The surface this antibody covers is mostly a helical stretch of a GyrI-like domain-containing protein from Burkholderiaceae. Small and aromatic side chains sit side by side there, with arginines on the helix and in a nearby loop. The binder is an Fv, made of the variable domains of a heavy chain (HC) and a light chain (LC).

Target sequence: MPQEGEAIEPMHVDGGLYAVHRLVGPYALIAPTFHALYRGWLPQSGYARDNRPLLEVYRNPAIAGLQHACVTDLMIPIRKD

Starting binder: VH: EVQLVESGGGLVQPGGSLRLSCAASGFSLNQSFIHWVRQAPGKGLEWVGWIFSVLSFTNYADSVKGRFTISADTSKNTAYLQMNSLRAEDTAVYYCARDRVGETFSPDDEDAFDYWGQGTLVTVSS VL: DIQMTQSPSSLSASVGDRVTITCRASQDISKRLAWYQQKPGKAPKLLIYSADSLESGVPSRFSGSGSGTDFTLTISSLQPEDFATYYCQQGEDTLFTFGQGTKVEIK

Folding the sequences together gives this model.
Amino acid sequence: MPQEGEAIEPMHVDGGLYAVHRLVGPYALIAPTFHALYRGWLPQSGYARDNRPLLEVYRNPAIAGLQHACVTDLMIPIRKD
Amino acid sequence: EVQLVESGGGLVQPGGSLRLSCAASGFSLNQSFIHWVRQAPGKGLEWVGWIFSVLSFTNYADSVKGRFTISADTSKNTAYLQMNSLRAEDTAVYYCARDRVGETFSPDDEDAFDYWGQGTLVTVSS
Amino acid sequence: DIQMTQSPSSLSASVGDRVTITCRASQDISKRLAWYQQKPGKAPKLLIYSADSLESGVPSRFSGSGSGTDFTLTISSLQPEDFATYYCQQGEDTLFTFGQGTKVEIK
């Protein structure tokens, strides 16, 4: 189970199940955070990796000088096994 | 310039404890996995564990689970390896290494260690 | 636990030789394999990632191949600076293992 500050939640989108993590911070953190979700969270989650594409959902516009405030929902495809 | 520098190695008795440091420069620690890898004298490489500090995720080799703890202080851009209940077989040079990170992530990408520190020697002996 | 077995354990070769080192995984790891070079007293250096992708700054005489369980590192024309120990490494399921190493010595 994700810790409270990590906010990793399963969610159905377009008929598929995704694990969703809300990343607050610069876009440079997106790739490494996906890496950590796949390497750290997913193996312990009880879900299996699925082959559907990753999704990035940008919740606010990027503003110069305010990169710490960018909010991006990172969605990895999962399935129950 | 990307650089990793280990410190804190030395001589310790069996059952003792030691904390190693891995100081990173040229990149932010919170953007990478940091791995610890050790090499006993005259032997091959053995992975010890990793940390991803943003999520406080860690993982460990079975040989050290329950005895070693990896942590990080992002304000100092430094990772740590706390080693407890040390045994003679823990004698090794300990390296910290950075996970290779591309501009985009793919689930099929291999984790590989693109930058390594110089290593610090830990000797566990009576 | 995925075991990685390298062959040979050591070899002697001359400058200019084509050198081939193999690595076998105990189960299918797709292309999730890396190769490292280590010289005495130095940290390892990444050569190849994802089985066949050359790391930036690594000379083109190094190449990797394979998928599944059988992987090969090739040095097309051995140079004096290539005398070293070579390791393969896999990271399936966030547990990393290295091969036992292959020492390449000058003849």

All structures and outcomes here come from computation, and none from experiment. Numbering runs sequentially along each chain, without a standard antibody scheme. Binder residues carry HC or LC, and residues without a prefix belong to the target. Each variant is compared with the parent sequence, meaning the best design up to that point.

At the outset, HC CDR-H2 lies along the helix from Pro32 to Trp41. CDR-H3 covers Ala31, Phe34, His35 and Tyr38, and forms salt bridges to Arg39 and Arg49. The LC also reaches Arg39.

Would you expect HC G102Y with HC E103D to help this binder engage the target? Yes, the pair is predicted to help, and it becomes the parent sequence. Both CDR-H3 positions originally just graze Ala31. HC Tyr102 now also brushes His35, while elsewhere HC Asp99 settles against His35, HC Phe33 reaches Gly40 and HC Phe105 leaves Leu54. A snugger fit around His35 may explain the gain, though neither mutation can take the credit alone.

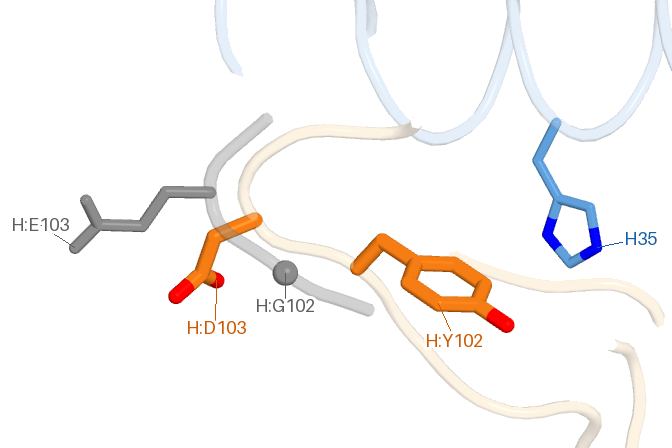
HC G102Y and HC E103D near His35, with old side chains in gray, new ones in orange and target residues in blue. Here and below, any dashes link polar atoms that lie close in one sampled model; a bond that most other predictions lack is treated as absent in the text.

Is the LC R32F variant expected to keep, gain or lose binding? It is likely to keep it, and the parent sequence stays. LC Arg32, in CDR-L1, sits close to the like charges of Arg39 and Arg49. Phenylalanine removes that potential repulsion but makes only glancing contact with Arg39, which suggests the crowded charges cost little.

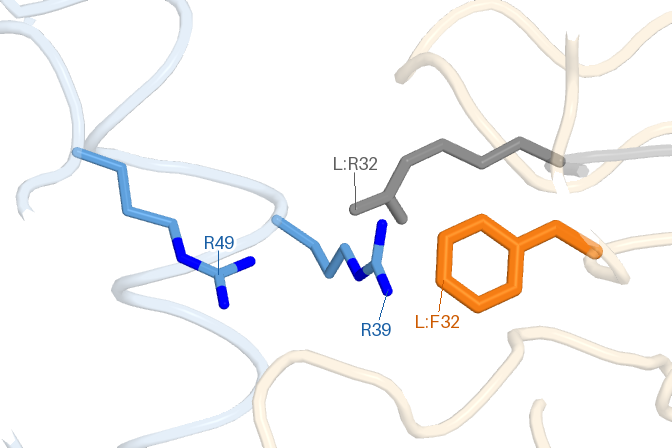
LC R32F with the target's Arg39 and Arg49.

Would HC T104I with HC P107W strengthen the binder's grip? No, the predicted grip weakens. HC Ile104 finds Phe34 and Leu54, where threonine only skimmed Ala31. But HC Pro107 had nestled against Tyr38, Arg49 and Leu54, with a backbone hydrogen bond to Arg49, and tryptophan holds no lasting contact. The binder shifts, and HC Phe33 and HC Trp50 both leave Gly40. The new hydrophobic contacts apparently cannot make up for this.

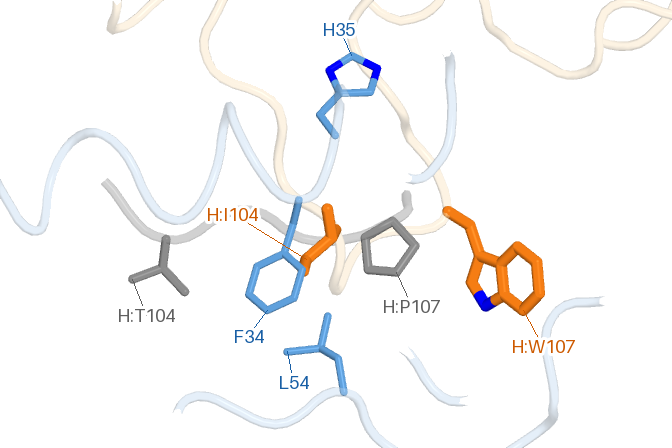
HC P107W and HC T104I with Phe34, His35 and Leu54, the old binder laid onto the new pose.

Does HC F105Y hurt or help? Neither, by prediction, so it is not kept. At this CDR-H3 position, either ring rests against Ala31, Phe34, His35 and Tyr38. The site seems to accept the extra hydroxyl without rewarding it.

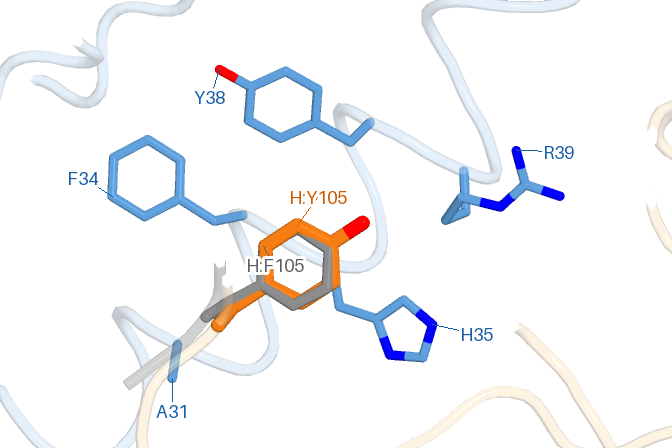
HC F105Y among Ala31, Phe34, His35, Tyr38 and Arg39.

Should we expect HC L55Y with HC F105D to improve engagement? No, the pair should hinder it in the model. In CDR-H2, HC Tyr55 gains a hydrogen bond to His21 and trades leucine's contact with Leu37 for Thr33. HC Asp105 gives up the ring's packing and lands near the similarly negative Glu56, and the pose moves. Putting a charge on that largely nonpolar patch is the likelier problem, although the two mutations are not separated.

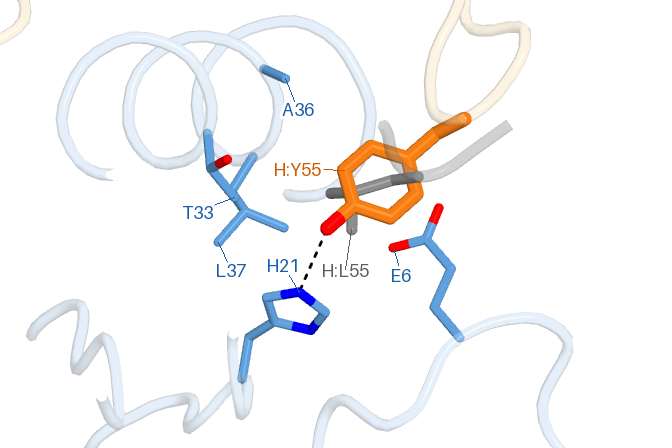
HC L55Y with Glu6, His21, Thr33, Ala36 and Leu37.

What is HC F52L expected to do to binding? It is likely to lose a great deal. HC Phe52, in CDR-H2, covers Pro32, Thr33 and Ala36, small residues that leave room for a broad ring. With leucine, no reliable bound arrangement emerges, so the new contacts cannot be read. The ring may help seat the whole binder.

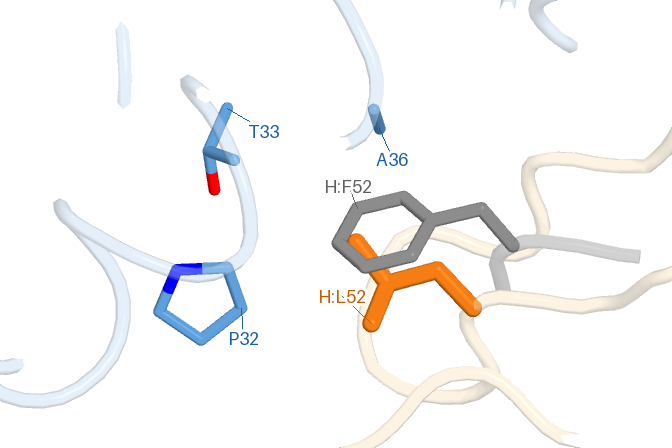
HC F52L beside Pro32, Thr33 and Ala36.

Would HC E110Y with HC D111L tighten the grip? No, predicted binding stays roughly where it was, and the parent sequence stands. In CDR-H3, HC Asp111 had a hydrogen bond to His35 and a salt bridge to Arg39, and leucine keeps neither. HC Tyr110 lightly meets Arg39, where glutamate had no stable partner. New contacts from HC Val54 to Leu29 and HC Phe105 to Leu54 may compensate. Even a convincing salt bridge can be dispensable in a model.

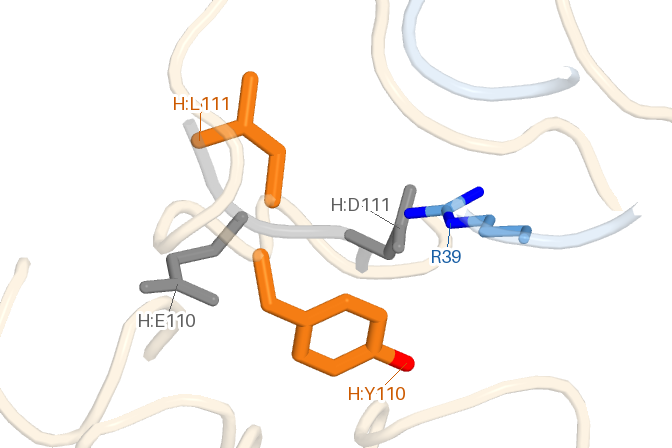
HC D111L and HC E110Y near Arg39, the old binder laid onto the new pose.

Does HC P107Y help or hurt? It is predicted to hurt. Tyrosine still meets Tyr38 and Leu54, but loses proline's packing and backbone hydrogen bond at Arg49. As in the tryptophan variant, HC Phe33 and HC Trp50 come away from Gly40. Compact, rigid proline may hold CDR-H3 in a shape that large aromatics disturb.

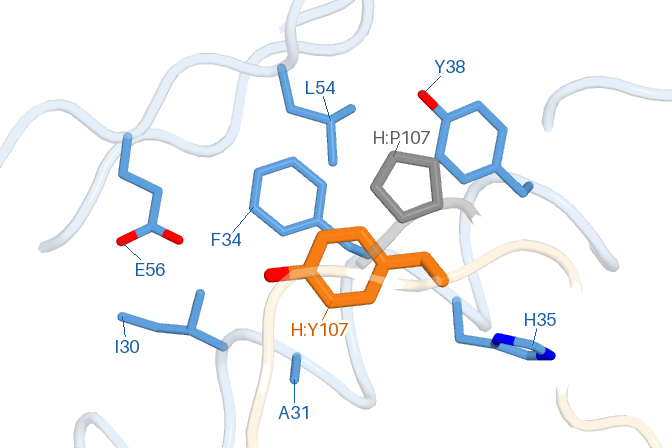
HC P107Y with Ile30, Ala31, Phe34, His35, Tyr38, Leu54 and Glu56.

Would you expect HC F57L to aid engagement? Yes, the predicted gain is large, and this becomes the parent sequence. In the outgoing parent, HC Phe57 of CDR-H2 leans on Ile8 and Trp41. Leucine keeps Trp41 and exchanges Ile8 for Gly40, while HC Leu55 picks up Ala36. Glycine leaves the helix backbone exposed, and a smaller side chain plausibly lets the loop settle closer to it.

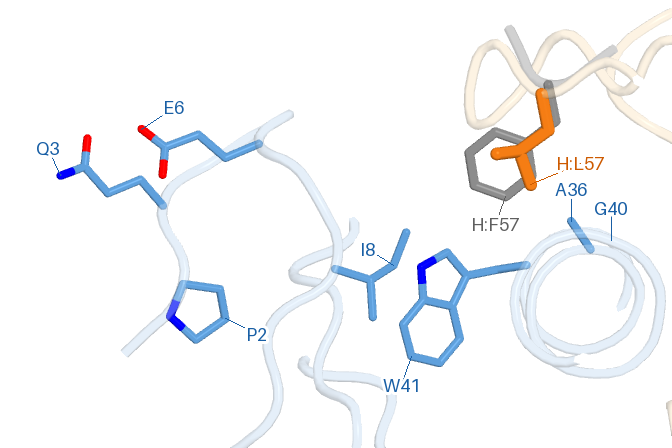
HC F57L with Pro2, Gln3, Glu6, Ile8, Ala36, Gly40 and Trp41.

Is binding expected to rise, hold or fall with HC D111S and LC R32H? It is likely to fall. HC Ser111 only brushes His35, without aspartate's hydrogen bond or its salt bridge to Arg39. LC His32 keeps little of arginine's contact with Arg39, and HC Phe33 and LC Thr94 stop packing there too. Each position tolerated a different change earlier, so the cost may come from uncovering Arg39 on several sides at once.

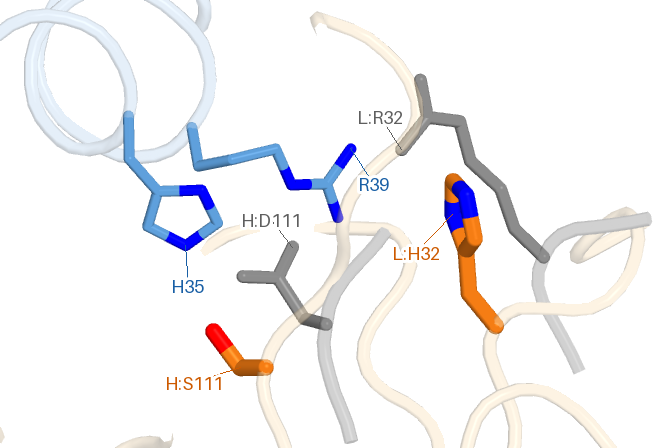
HC D111S and LC R32H around His35 and Arg39.

Would HC F33I with HC D108E give a firmer hold? No, the modelled hold is far weaker. HC Phe33, in CDR-H1, spans His35, Ala36, Arg39 and Gly40, whereas isoleucine reaches only His35 and Ala36. In CDR-H3, HC Glu108 loses aspartate's salt bridge to Arg49 despite having the same charge, perhaps because its length no longer fits. Either loss could matter.

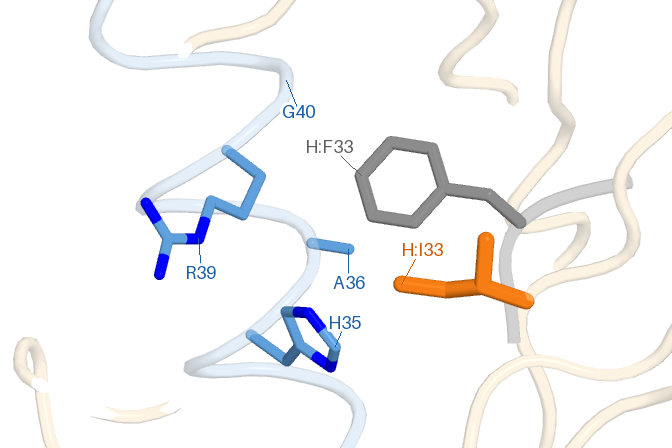
HC F33I against His35, Ala36, Arg39 and Gly40.

Do HC E110D and HC D114E hurt or help? Together they are predicted to help, and both enter the parent sequence. Neither CDR-H3 position had a steady target contact. HC Asp110 now grazes His35 and Arg39, while HC Glu114 still has none. Elsewhere, HC Phe52 gains His35, HC Leu57 gains Ala36 and HC Ser56 hydrogen-bonds to Glu6. The mutated residues' own contacts explain little, so the benefit may be indirect.

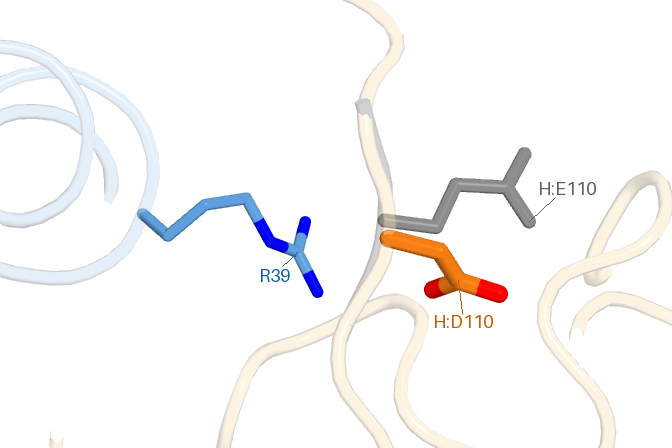
HC E110D near Arg39.

Would you expect better engagement from HC F33I with HC Y102E? No, predicted engagement is much worse. HC Ile33 again falls short of Arg39 and Gly40. HC Glu102 gives up tyrosine's packing against His35 and hardly reaches Ala31, while LC Thr94 loses its hydrogen bond to the Arg39 backbone. Both isoleucine variants fare badly, which points toward a need for the ring, but each carries a second mutation.

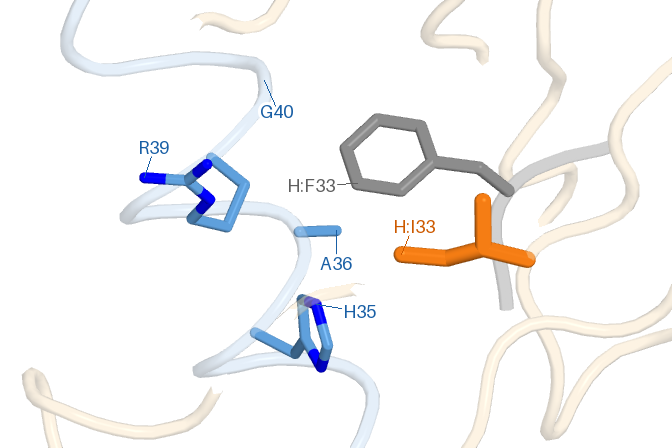
HC F33I with His35, Ala36, Arg39 and Gly40.

In the current parent sequence, should HC F52L keep, gain or lose binding? It is predicted to lose heavily. The ring lies across Pro32, His35 and Ala36, and leucine retains only Ala36. Its neighbors loosen as well: HC Leu55 leaves Thr33, HC Ser56 leaves Glu6 and HC Leu57 leaves Ala36. The substitution that suits HC position 57 thus seems to remove a support for the whole loop here.

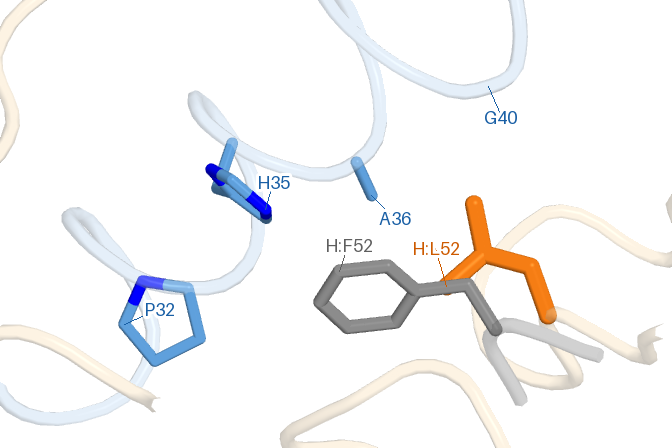
HC F52L with Pro32, His35, Ala36 and Gly40.

Would HC F105W with HC D110E strengthen the grip? No, it is expected to weaken. Tryptophan meets the same residues as phenylalanine, from Ala31 to Arg39, so its bulk adds no partners. Restoring HC Glu110 removes the light contacts with His35 and Arg39, and the HC Ser56 bond to Glu6 also disappears. The larger ring, the partial reversal of an earlier gain, or both could be responsible.

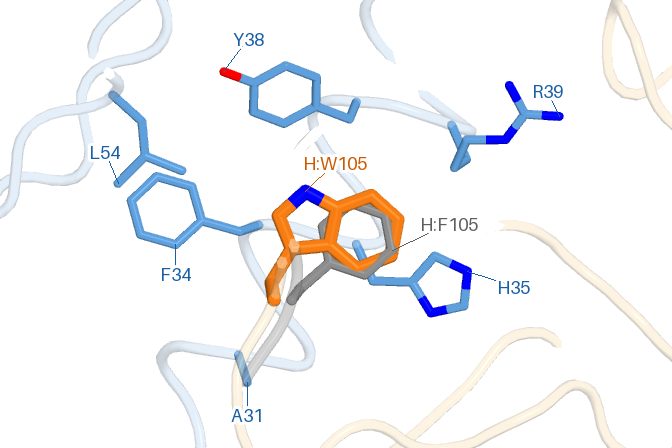
HC F105W among Ala31, Phe34, His35, Tyr38, Arg39 and Leu54.

Does HC F52R with LC G91D help or hurt? The prediction is that it hurts. HC Arg52 hydrogen-bonds to the Pro32 backbone and keeps Ala36, but loses the ring's packing against Pro32 and His35. In CDR-L3, LC Asp91 makes the same backbone hydrogen bond to Arg39 as glycine, with no added salt bridge. As with leucine, the missing ring at HC position 52 is a plausible cause.

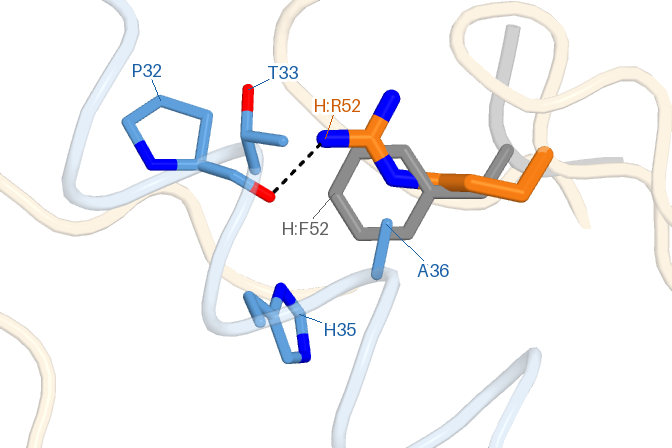
HC F52R beside Pro32, Thr33, His35 and Ala36.

Should HC N30S with HC T58G help the binder engage? No, the pair is expected to hinder it. In CDR-H1, HC Ser30 skims Leu29 and Pro32 just as asparagine does. In CDR-H2, HC Gly58 loses threonine's backbone hydrogen bond to Gln44, and HC Ser56 lets go of Glu6. Glycine has the backbone atoms for that bond, so added flexibility may be what costs it.

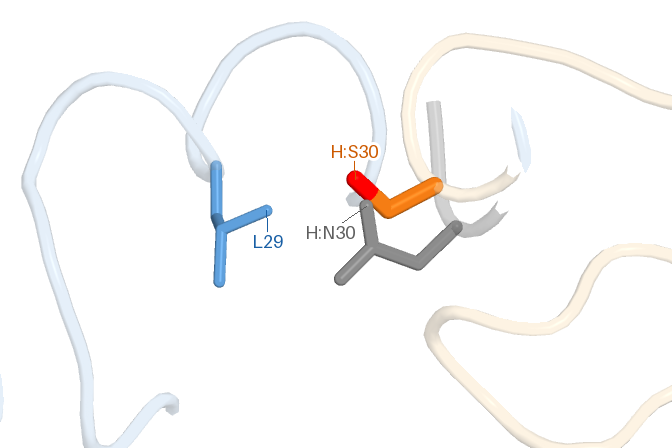
HC N30S near Leu29.

The best design overall carries HC F57L, G102Y, E103D, E110D and D114E, with the LC unchanged. It is predicted to bind far better than the starting design, and its interface is modelled with confidence.

Final binder: VH: EVQLVESGGGLVQPGGSLRLSCAASGFSLNQSFIHWVRQAPGKGLEWVGWIFSVLSLTNYADSVKGRFTISADTSKNTAYLQMNSLRAEDTAVYYCARDRVYDTFSPDDDDAFEYWGQGTLVTVSS VL: DIQMTQSPSSLSASVGDRVTITCRASQDISKRLAWYQQKPGKAPKLLIYSADSLESGVPSRFSGSGSGTDFTLTISSLQPEDFATYYCQQGEDTLFTFGQGTKVEIK

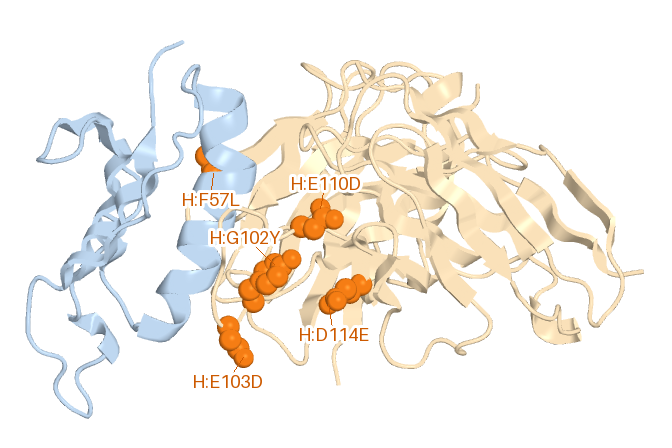
The whole final complex, with the target in pale blue, the binder in pale orange and side chains that differ from the start as orange spheres.

What does this target want from a binder? The predictions favor close coverage of the helix from Ala31 to Trp41, with side chains sized to each spot. The clearest preferences are phenylalanine at HC 52 over Pro32, His35 and Ala36, leucine at HC 57 against Gly40 and Trp41, and proline at HC 107 by Tyr38 and Arg49. HC 105 takes phenylalanine or tyrosine. Evidence from paired mutations also favors HC Phe33 across the helix and HC Tyr102 at His35.

Around that core, the favored design keeps HC Asp108 paired with Arg49 and HC Thr58 bonded to Gln44, and adds HC Asp110 with HC Glu114. It surrounds Arg39 with HC Asp111 and the LC, although that salt bridge is not always needed. The predictions argue against giving up the rings at HC 52 and probably HC 33, or placing large aromatics at HC 107. More tentatively, they disfavor a negative charge at HC 105, glycine at HC 58 and stripping several contacts from Arg39 at once.